A binder for this site on the DUF4287 domain-containing protein from Frigoribacterium had to cope with mixed chemistry. Arginines lined the target's strands alongside small polar residues and a methionine, while the neighbouring helices offered an exposed tryptophan, a valine and charges of both signs. Covering the greasy parts without stranding the charged ones was the problem facing a helical minibinder of 92 residues. All structures and outcomes here were computed by a model, and none was measured in an assay.

Target sequence: MDGQGGDDRRRRPVISDARLASGTGRSSEQWFALLDGAGATRLSHAQIARLLVDEHEVPGWWAQSITVRYEQARGMRLPGQQPDGTFTVAVSRSLRGEPLELLDLSVERFAEFAGGAPHSTSRAAAHPTARWRLDGDVRLQLMVSPGAGGKCSVSLTQSRLRLPERVEPAREAMTRAFRVMGDRQN

Starting binder: MDFDDDDSFDERLEELDEFISFLERMQRRYPALRSPRLRKRLADLRSSFRMLRRQRDRMDPEDFQYLLRGHEDWAEFIHDEFRRALRRSRRR

Structure prediction before any mutation:
């Protein structure tokens, strides 16, 4: 299950089945059966979303949501798999601190894990970010998302992983990087 | 593709917003792009993009990146449709 850090907002579904049913007139199960009947397991994400919009008048956002759920329910997408076939995995923590202070601390604390200084940072953005290029064309991103109560969500994301077998080792390495960060904070 | 996953999510969202705005300007400029079908397609994309931005902080990064790429691809598909429609209008 994704998004299991200390941030409650990351645990809630974006759109509930009840909202989907009221907004589109069909439950997820009913949409899945309709898509099965149309042979949708042989279609791309874009083709499924377009079928829902064009043939069933589903508004575009709902069509994207139904498509993602369908792909997951039918095993068409492995966990973390992106449209280009590469994989993305993230780990996050809710940490107390000011956003730019947390960014700078995290860049320092993750330097050994990341192999040095980030190749770029975006400090003025709404979500301060640092980015590294790792071996094997892998991308690492640190992102700080301001929250309530003096806390921020701090996440590490690796993307462009070429094999599904690399997802769990990447997740564990980032999880360990956060544990090391917490130890030094004490 | 015009979109680069070396950019932050904020940068990619801004780039996509600018590209959708570009498509909206094309549609205003060329009558051949204003059929009910093409107007609906671009409006749907704009509406979905707004929701993607609104829901960003409620998604895991893996899911957000997946949907962001999907929207980028969707925008490119609409651009291709616009180019085809313009070519057809010039042959007549």
């Amino acid at each position: 299950m994704d998004g299991q850090g200390g941030d409650d907002r990351r645990r809630r579904p974006v759109i509930s089945d009840a909202r989907l049913a009221s907004g589109t007139g069909r439950s997820s199960e009913q949409w899945f059966a309709l898509l099965d009947g149309a042979g949708a397991t042989r279609l791309s994400h874009a083709q499924i979303a377009r079928l829902l919009v064009d043939e069933h008048e589903v508004p575009g956002w709902w069509a994207q949501s139904i498509t993602v759920r369908y792909e997951q329910a039918r095993g068409m997408r492995l966990p973390g798999q992106q449209p280009d076939g590469t994989f993305t995995v993230a780990v996050s923590r809710s940490l107390r601190g000011e956003p730019l202070e947390l960014l700078d601390l995290s860049v320092e604390r993750f330097a050994e894990f990341a192999g040095g200084a980030p190749h770029s940072t975006s400090r003025a953005a709404a979500h301060p970010t640092a980015r590294w290029r790792l071996d094997g064309d892998v991308r690492l991103q640190l992102m700080v998302s301001p929250g309530a109560g003096g806390k921020c969500s701090v996440s590490l994301t690796q993307s462009r992983l070429r094999l599904p077998e690399r997802v769990e080792p990447a997740r564990e390495a980032m999880t360990r990087a956060f544990r090391v960060m917490g130890d030094r904070q004490n | 593709m015009d979109f680069d996953d070396d950019d932050s999510f904020d940068e990619r969202l801004e780039e996509l917003d600018e590209f959708i705005s570009f498509l909206e300007r094309m549609q205003r400029r060329y009558p051949a792009l204003r059929s009910p079908r093409l107007r609906k397609r671009l409006a749907d994309l704009r509406s979905s993009f707004r929701m993607l931005r609104r829901q960003r902080d409620r998604m895991d990064p893996e899911d957000f990146q997946y949907l962001l790429r999907g929207h980028e691809d969707w925008a490119e598909f609409i651009h291709d449709e616009f180019r085809r429609a313009l070519r057809r209008s010039r042959r007549r």

Each variant was built on the best design so far, called the reference, and compared with it.

The first variant swapped Arg56 to Gln in the binder's second helix, where the arginine had rested against the target's His127. The predicted call was enhanced binding, and this variant became the reference. Gln56 only grazed the target's His127 and Met143, so new contacts did not explain the gain. Removing a positive charge near an arginine-rich face may have helped.

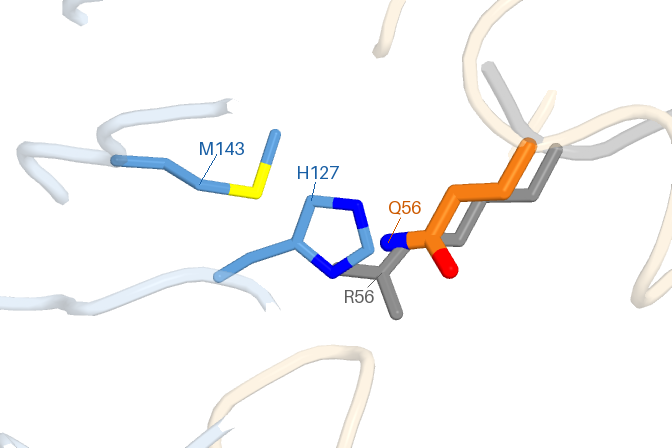
Arg56 to Gln beside the target's His127 and Met143, with the old side chain gray, the new one orange and target residues blue. These views use one predicted model apiece and draw its polar contacts as dashes; some don't hold up in repeat predictions, and the text doesn't count them.

The next variant combined Met51 to Lys, in the second helix, with Pro61 to Ile, early in the third. Met51 had leaned on the target's Trp61, and Pro61 on the target's Ala90. Predicted affinity increased, and both swaps were carried forward. Lys51 still lay against the tryptophan, while Ile61 reached beyond Ala90 to the target's Met143 and Thr157. Fuller nonpolar cover of these strands was a plausible cause, though the two swaps were not separated.

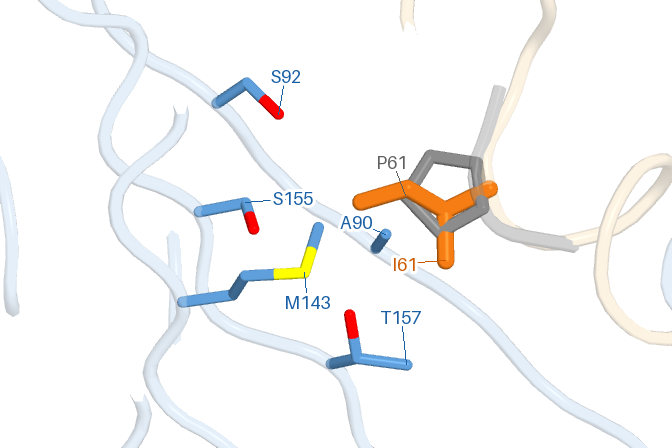
Pro61 to Ile among the target's Ala90, Ser92, Met143, Ser155 and Thr157.

Lys51 to Tyr, Glu62 to Tyr and Tyr66 to Gln came together. Lys51 had touched the target's Trp61, and Glu62 had made backbone hydrogen bonds with the target's Gln82 and Ala90. Tyr66 had hydrogen-bonded to the target's His45 and Glu71 while nestling among Val68, Arg77 and the loop from Gln81 to Pro83. Our model suggested that these swaps severely hindered recognition. It could not place the binder reliably, so new contacts were unknown. Losing the well-embedded tyrosine was a likely contributor, but any of the swaps could have mattered.

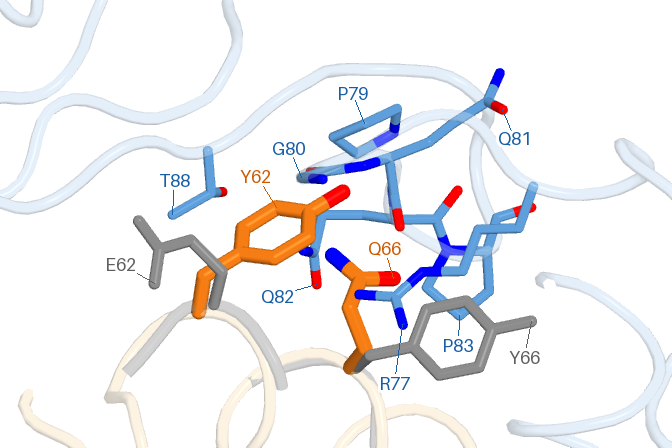
Tyr66 to Gln and Glu62 to Tyr, laid onto the earlier design's pose, near the target's Arg77, Gln82, Pro83 and Thr88.

Asp10 to Glu lengthened an acid in the binder's first helix. The aspartate had hydrogen-bonded to the backbone of the target's Ala126 and His127, and to the histidine's side chain. The predicted binding verdict was unfavorable. Glu10 kept the backbone bonds but lost the one to the histidine ring. With charge unchanged, the result suggested that this loop suited the shorter reach of aspartate.

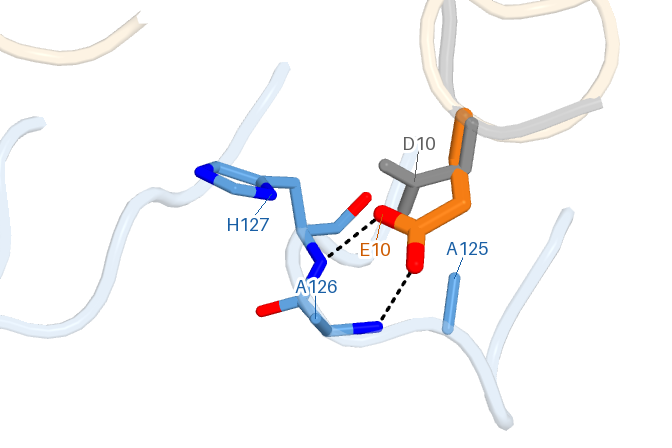
Asp10 to Glu at the target's Ala125, Ala126 and His127.

Phe77 to Ile and Ser89 to Ala both fell in the third helix. Phe77 had lain against the target's Arg50, whereas Ser89 had no lasting partner. The variant was predicted to roughly match the reference and was not kept. Ile77 merely brushed the target's Ala46, and Ala89 stayed clear of the target. The ring's contact with the arginine apparently contributed little.

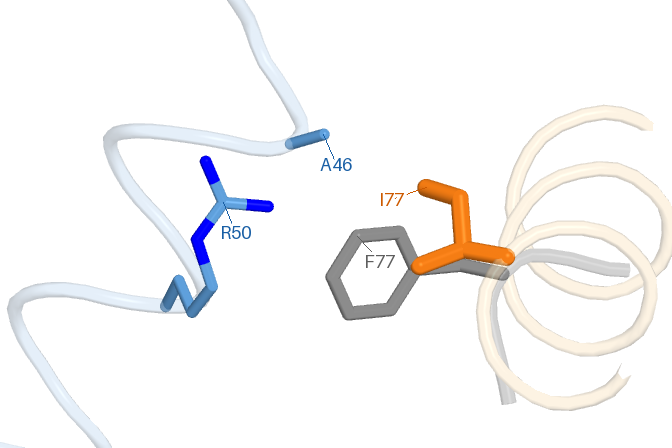
Phe77 to Ile near the target's Ala46 and Arg50.

Ile61 to Gln put a polar group where the binder had covered the target's Ala90, Met143 and Thr157. The model called this one as reducing binding. Gln61 still touched Ala90 and Met143 and added hydrogen bonds to the target's Ser155 and Thr157. Those bonds probably failed to repay the cost of taking an amide out of water and giving up a nonpolar side chain.

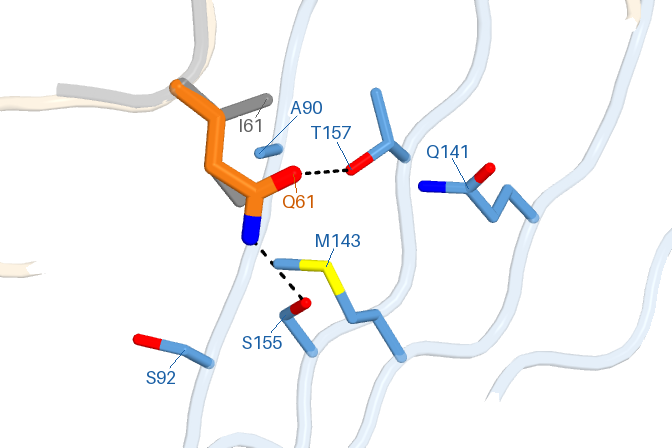
Ile61 to Gln facing the target's Ala90, Met143, Ser155 and Thr157.

Another variant carried Glu11 to Pro, Arg41 to Lys and Ser48 to Gly. Glu11 had bonded to the target's Ser122 and Arg131, Arg41 had formed a salt bridge with the target's Asp54, and Ser48 had touched the target's Trp61. Computed affinity decreased. Lys41 preserved the bridge, but Pro11 had no steady partner and Gly48 hardly reached the tryptophan. The binder's Asp6 also traded the target's Arg133 for Arg160. Proline and glycine both tend to destabilize helices, which may have accounted for the decline.

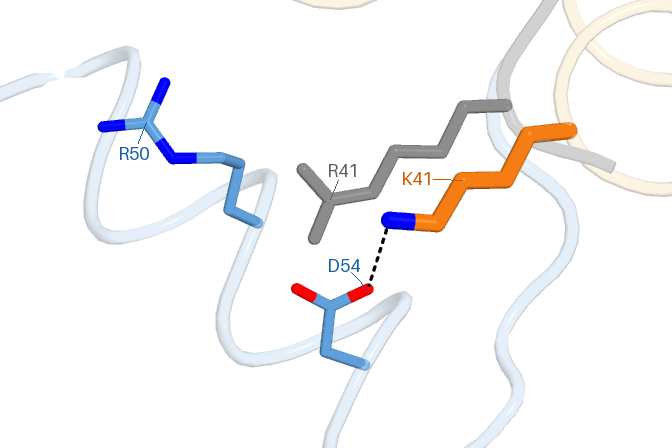
Arg41 to Lys beside the target's Arg50 and Asp54.

Arg41 to Lys was then combined with Asp63 to Met and Gly70 to Ala, both in the third helix. Arg41 had paired with the target's Asp54 and Asp63 with the target's Arg77, while Gly70 had made no steady contact. The model indicated enhanced recognition, and all three swaps entered the reference. Lys41 held its salt bridge, Met63 gave up the ion pair to lie against the target's Val68, and Ala70 met the target's His45. Added nonpolar contact and a steadier helix could both have helped, though no swap was tested alone.

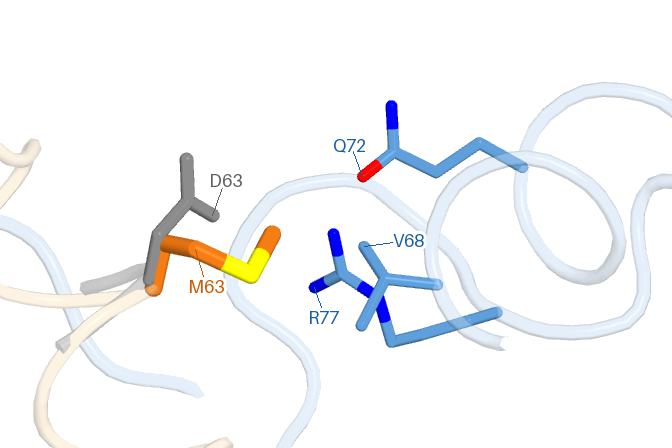
Asp63 to Met near the target's Val68, Gln72 and Arg77.

Met59 to Arg, in the loop before the third helix, was paired with Trp74 to Ser. Met59 had only skimmed the target's Trp61, while Trp74 had covered the target's Gly60 and Gln64. The modelled verdict was strongly unfavorable. Arg59 just reached the target's Ile15, Ser74 had no lasting contact, and the binder's Asp10 and Asp57 lost hydrogen bonds to the target's His127. Removing a broad ring from the target's helix may have loosened the interface, although the new charge could also have been responsible.

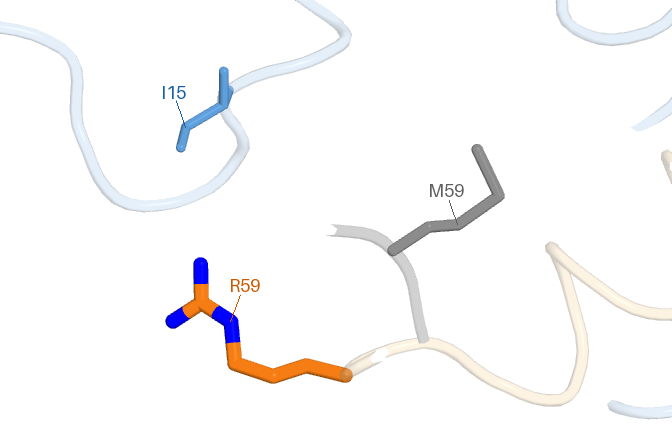
Met59 to Arg near the target's Ile15, with the old binder laid onto the new pose.

Asp10 to Asn was tried with Leu52 to Val. Asp10 had gripped the target's loop from Ala125 to His127, and Leu52, in the second helix, had sat against the target's Trp61. This binder was predicted to underperform the reference by a wide margin. Asn10 kept a backbone bond to His127 but lost those to Ala126 and the histidine ring. Val52 still touched the tryptophan, though the binder's Gln55 no longer did. Neutralizing the aspartate probably weakened its grip, and valine's poorer fit in helices may have added to the loss.

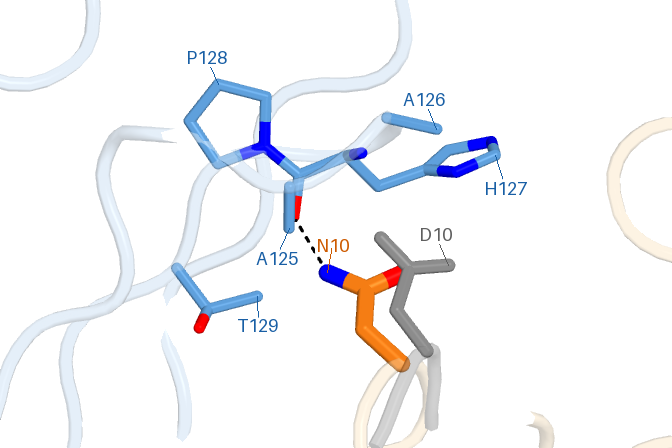
Asp10 to Asn along the target's loop from Ala125 to Thr129.

Glu11 to Ala, Glu62 to Leu and Tyr66 to Trp made up the next variant. Glu11 had engaged the target's Ser122 and Arg131, Glu62 the target's Gly80, Gln82 and Thr88, and Tyr66 the pocket around the target's His45 and Glu71. The prediction was a large reduction in binding. Ala11 lost its partners, and Leu62 lay on the target's Thr88 and Val89 without the backbone bond to Gln82. Trp66 occupied the pocket but made none of the tyrosine's hydrogen bonds. This hinted that ring bulk could not replace the hydroxyl, although the swaps were confounded.

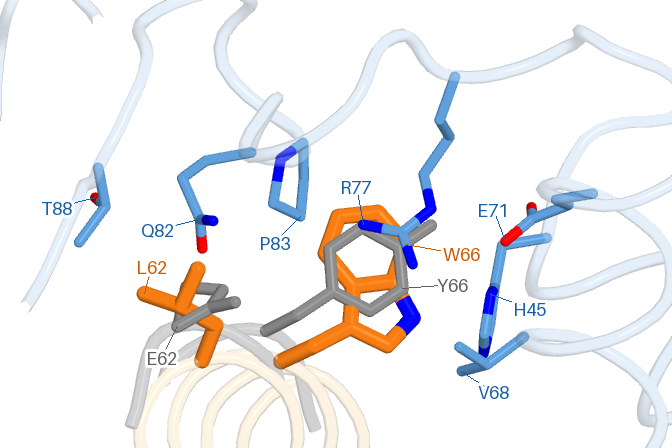
Tyr66 to Trp and Glu62 to Leu among the target's His45, Val68, Glu71, Arg77, Gln82, Pro83 and Thr88.

Leu52 to Met and Ile61 to Phe altered two nonpolar contacts, the first with the target's Trp61 and the second with its Ala90, Met143 and Thr157. Expected affinity fell. Met52 stayed on the tryptophan, while Phe61 exchanged Thr157 for the target's Ser155. The binder's Phe9 also lost touch with Met143. The ring may have been too bulky for this patch, but a cost from Met52 could not be excluded.

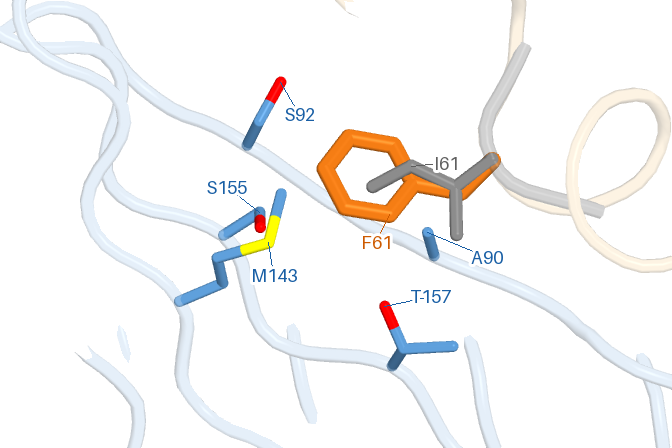
Ile61 to Phe over the target's Ala90, Ser92, Met143, Ser155 and Thr157.

Gln65 to Ala trimmed a third-helix residue that had touched the target's Gln82 and hydrogen-bonded to its Thr88. Our model suggested essentially no effect on recognition, and the reference stood. Ala65 retained only a faint contact with Gln82. The lost bond was probably worth little more than one to water.

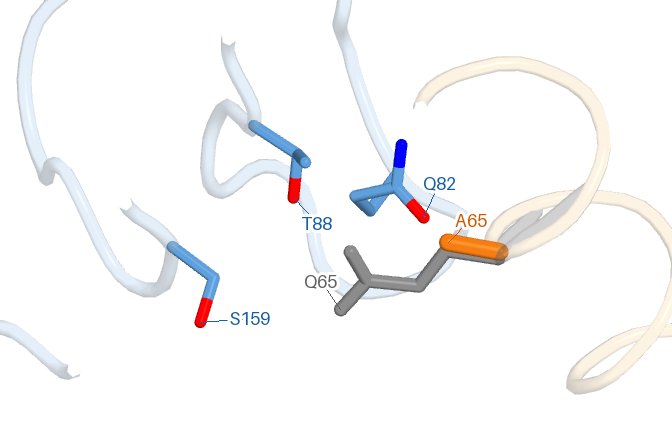
Gln65 to Ala near the target's Gln82, Thr88 and Ser159.

Asp44 to Met and Lys51 to Tyr both lay in the second helix. Asp44 had sat at the fringe of the target's Val53, Pro59 and Gly60, and Lys51 against the target's Trp61. The computed verdict went against the variant. Met44 settled onto Val53 and Tyr51 kept the tryptophan contact, so the contacts gave no clear reason for the decline.

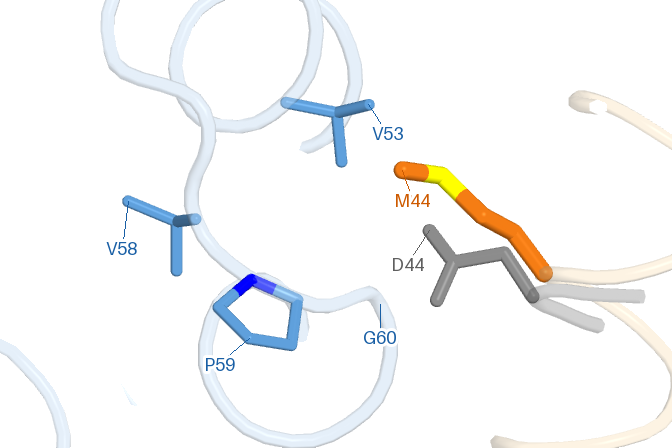
Asp44 to Met beside the target's Val53, Val58, Pro59 and Gly60.

Phe9 to Tyr, Leu52 to Tyr and Phe77 to Arg touched every helix of the binder. The old residues had rested on the target's Met143, Trp61 and Arg50, respectively. The variant was predicted to fall far short of the reference, and no trustworthy arrangement of the complex emerged. Crowding at position 52 or repulsion between the new arginine and the target's Arg50 were possible causes, but neither could be checked.

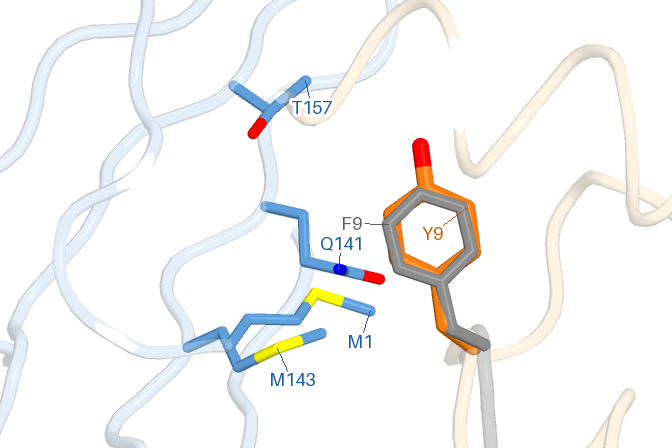
Phe9 to Tyr with the target's Met1, Gln141, Met143 and Thr157.

Glu11 to Arg reversed the charge of a residue that had hydrogen-bonded to the target's Ser122 and formed a salt bridge with its Arg131. The predicted call was no real change in binding, and the swap was not adopted. Arg11 found no steady partner. The glutamate's bonds thus seemed dispensable, which suggested that the earlier declines involving this position came from the accompanying swaps or from proline's effect on the helix.

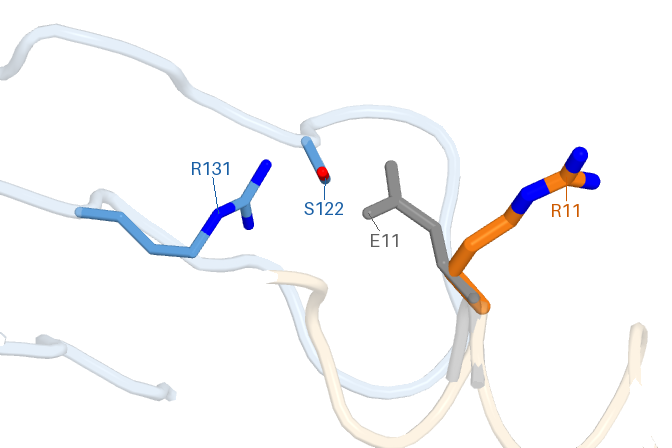
Glu11 to Arg near the target's Ser122 and Arg131.

Phe9 to His and Ile61 to Leu changed two residues that had both touched the target's Met143, with Ile61 also covering its Ala90 and Thr157. Modelled affinity was maintained, leaving the reference in place. His9 made only glancing contact with the target's Gln141, while Leu61 kept Ala90 and Met143. An aliphatic side chain of the same size appeared sufficient at position 61, and the phenylalanine seemed replaceable.

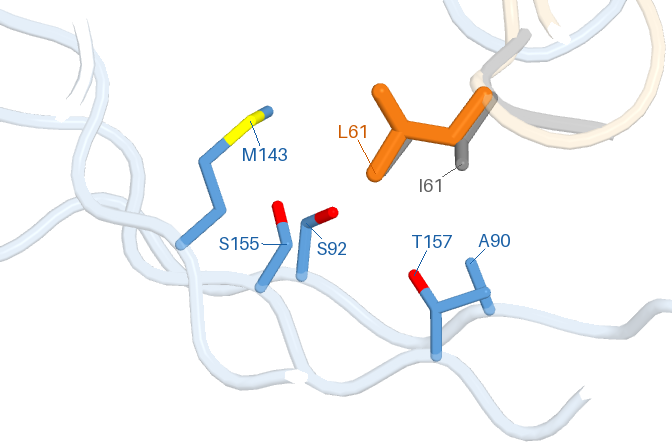
Ile61 to Leu against the target's Ala90, Ser92, Met143, Ser155 and Thr157.

Arg69 to Glu and Ala70 to Ser changed neighbours in the third helix, which had lain against the target's Pro83 and His45, respectively. The model pointed to hindered recognition. Glu69 still touched Pro83 but brought its negative charge close to the target's Asp84. Ser70 hydrogen-bonded to His45, and the binder's Leu67 lost contact with the target's Val68. Repulsion, or a polar group in place of a methyl, probably outweighed the new bond.

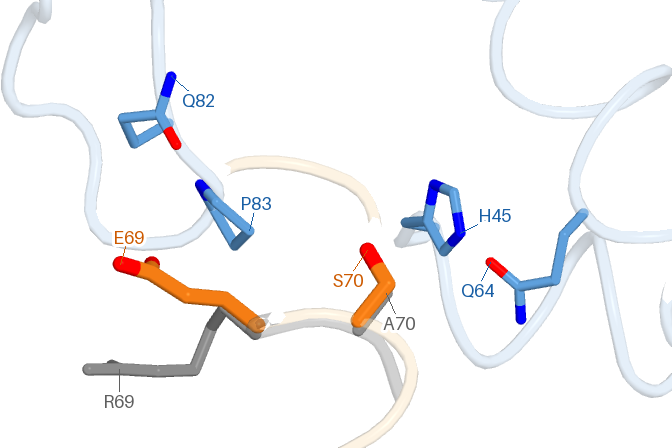
Ala70 to Ser and Arg69 to Glu near the target's His45, Gln64, Gln82 and Pro83.

The best design overall was the reference that carried Arg41 to Lys, Met51 to Lys, Arg56 to Gln, Pro61 to Ile, Asp63 to Met and Gly70 to Ala. It was predicted to bind far better than the starting design, with a confidently modelled interface.

Final binder: MDFDDDDSFDERLEELDEFISFLERMQRRYPALRSPRLRKKLADLRSSFRKLRRQQDRMDIEMFQYLLRAHEDWAEFIHDEFRRALRRSRRR

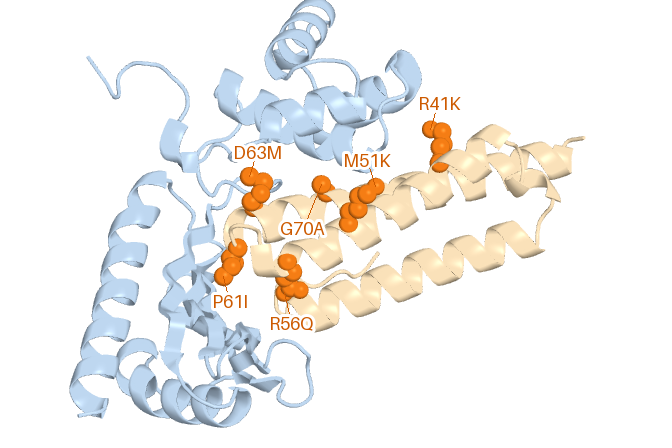
The whole final complex, with the target pale blue, the binder pale orange and side chains that differ from the start as orange spheres.

Taken together, the predictions favored short, charged aspartate at binder position 10 for the target's His127 loop, a medium aliphatic residue at 61 for its Ala90 and Met143, and glutamine over arginine at 56. With less certainty, because these positions changed only in groups, they favored Tyr66 bonded to the target's His45 and Glu71, Glu62 beside its Gln82, Trp74 over its Gly60 and Gln64, Leu52 on its Trp61, and nonpolar Met63 and Ala70 against its Val68 and His45. The binder's Asp5 and Asp6 paired with target arginines but were never varied, while positions 9, 11, 65 and 77 tolerated some substitution.

The predictions argued against a longer acid at binder position 10 and a polar amide at 61. More tentatively, they disfavored a neutral residue at 10, aromatic rings at 51 or 61, proline or glycine within the helices, and an acid at 69 next to the target's Asp84. Extra hydrogen bonds did not by themselves improve predicted binding where they replaced nonpolar contact.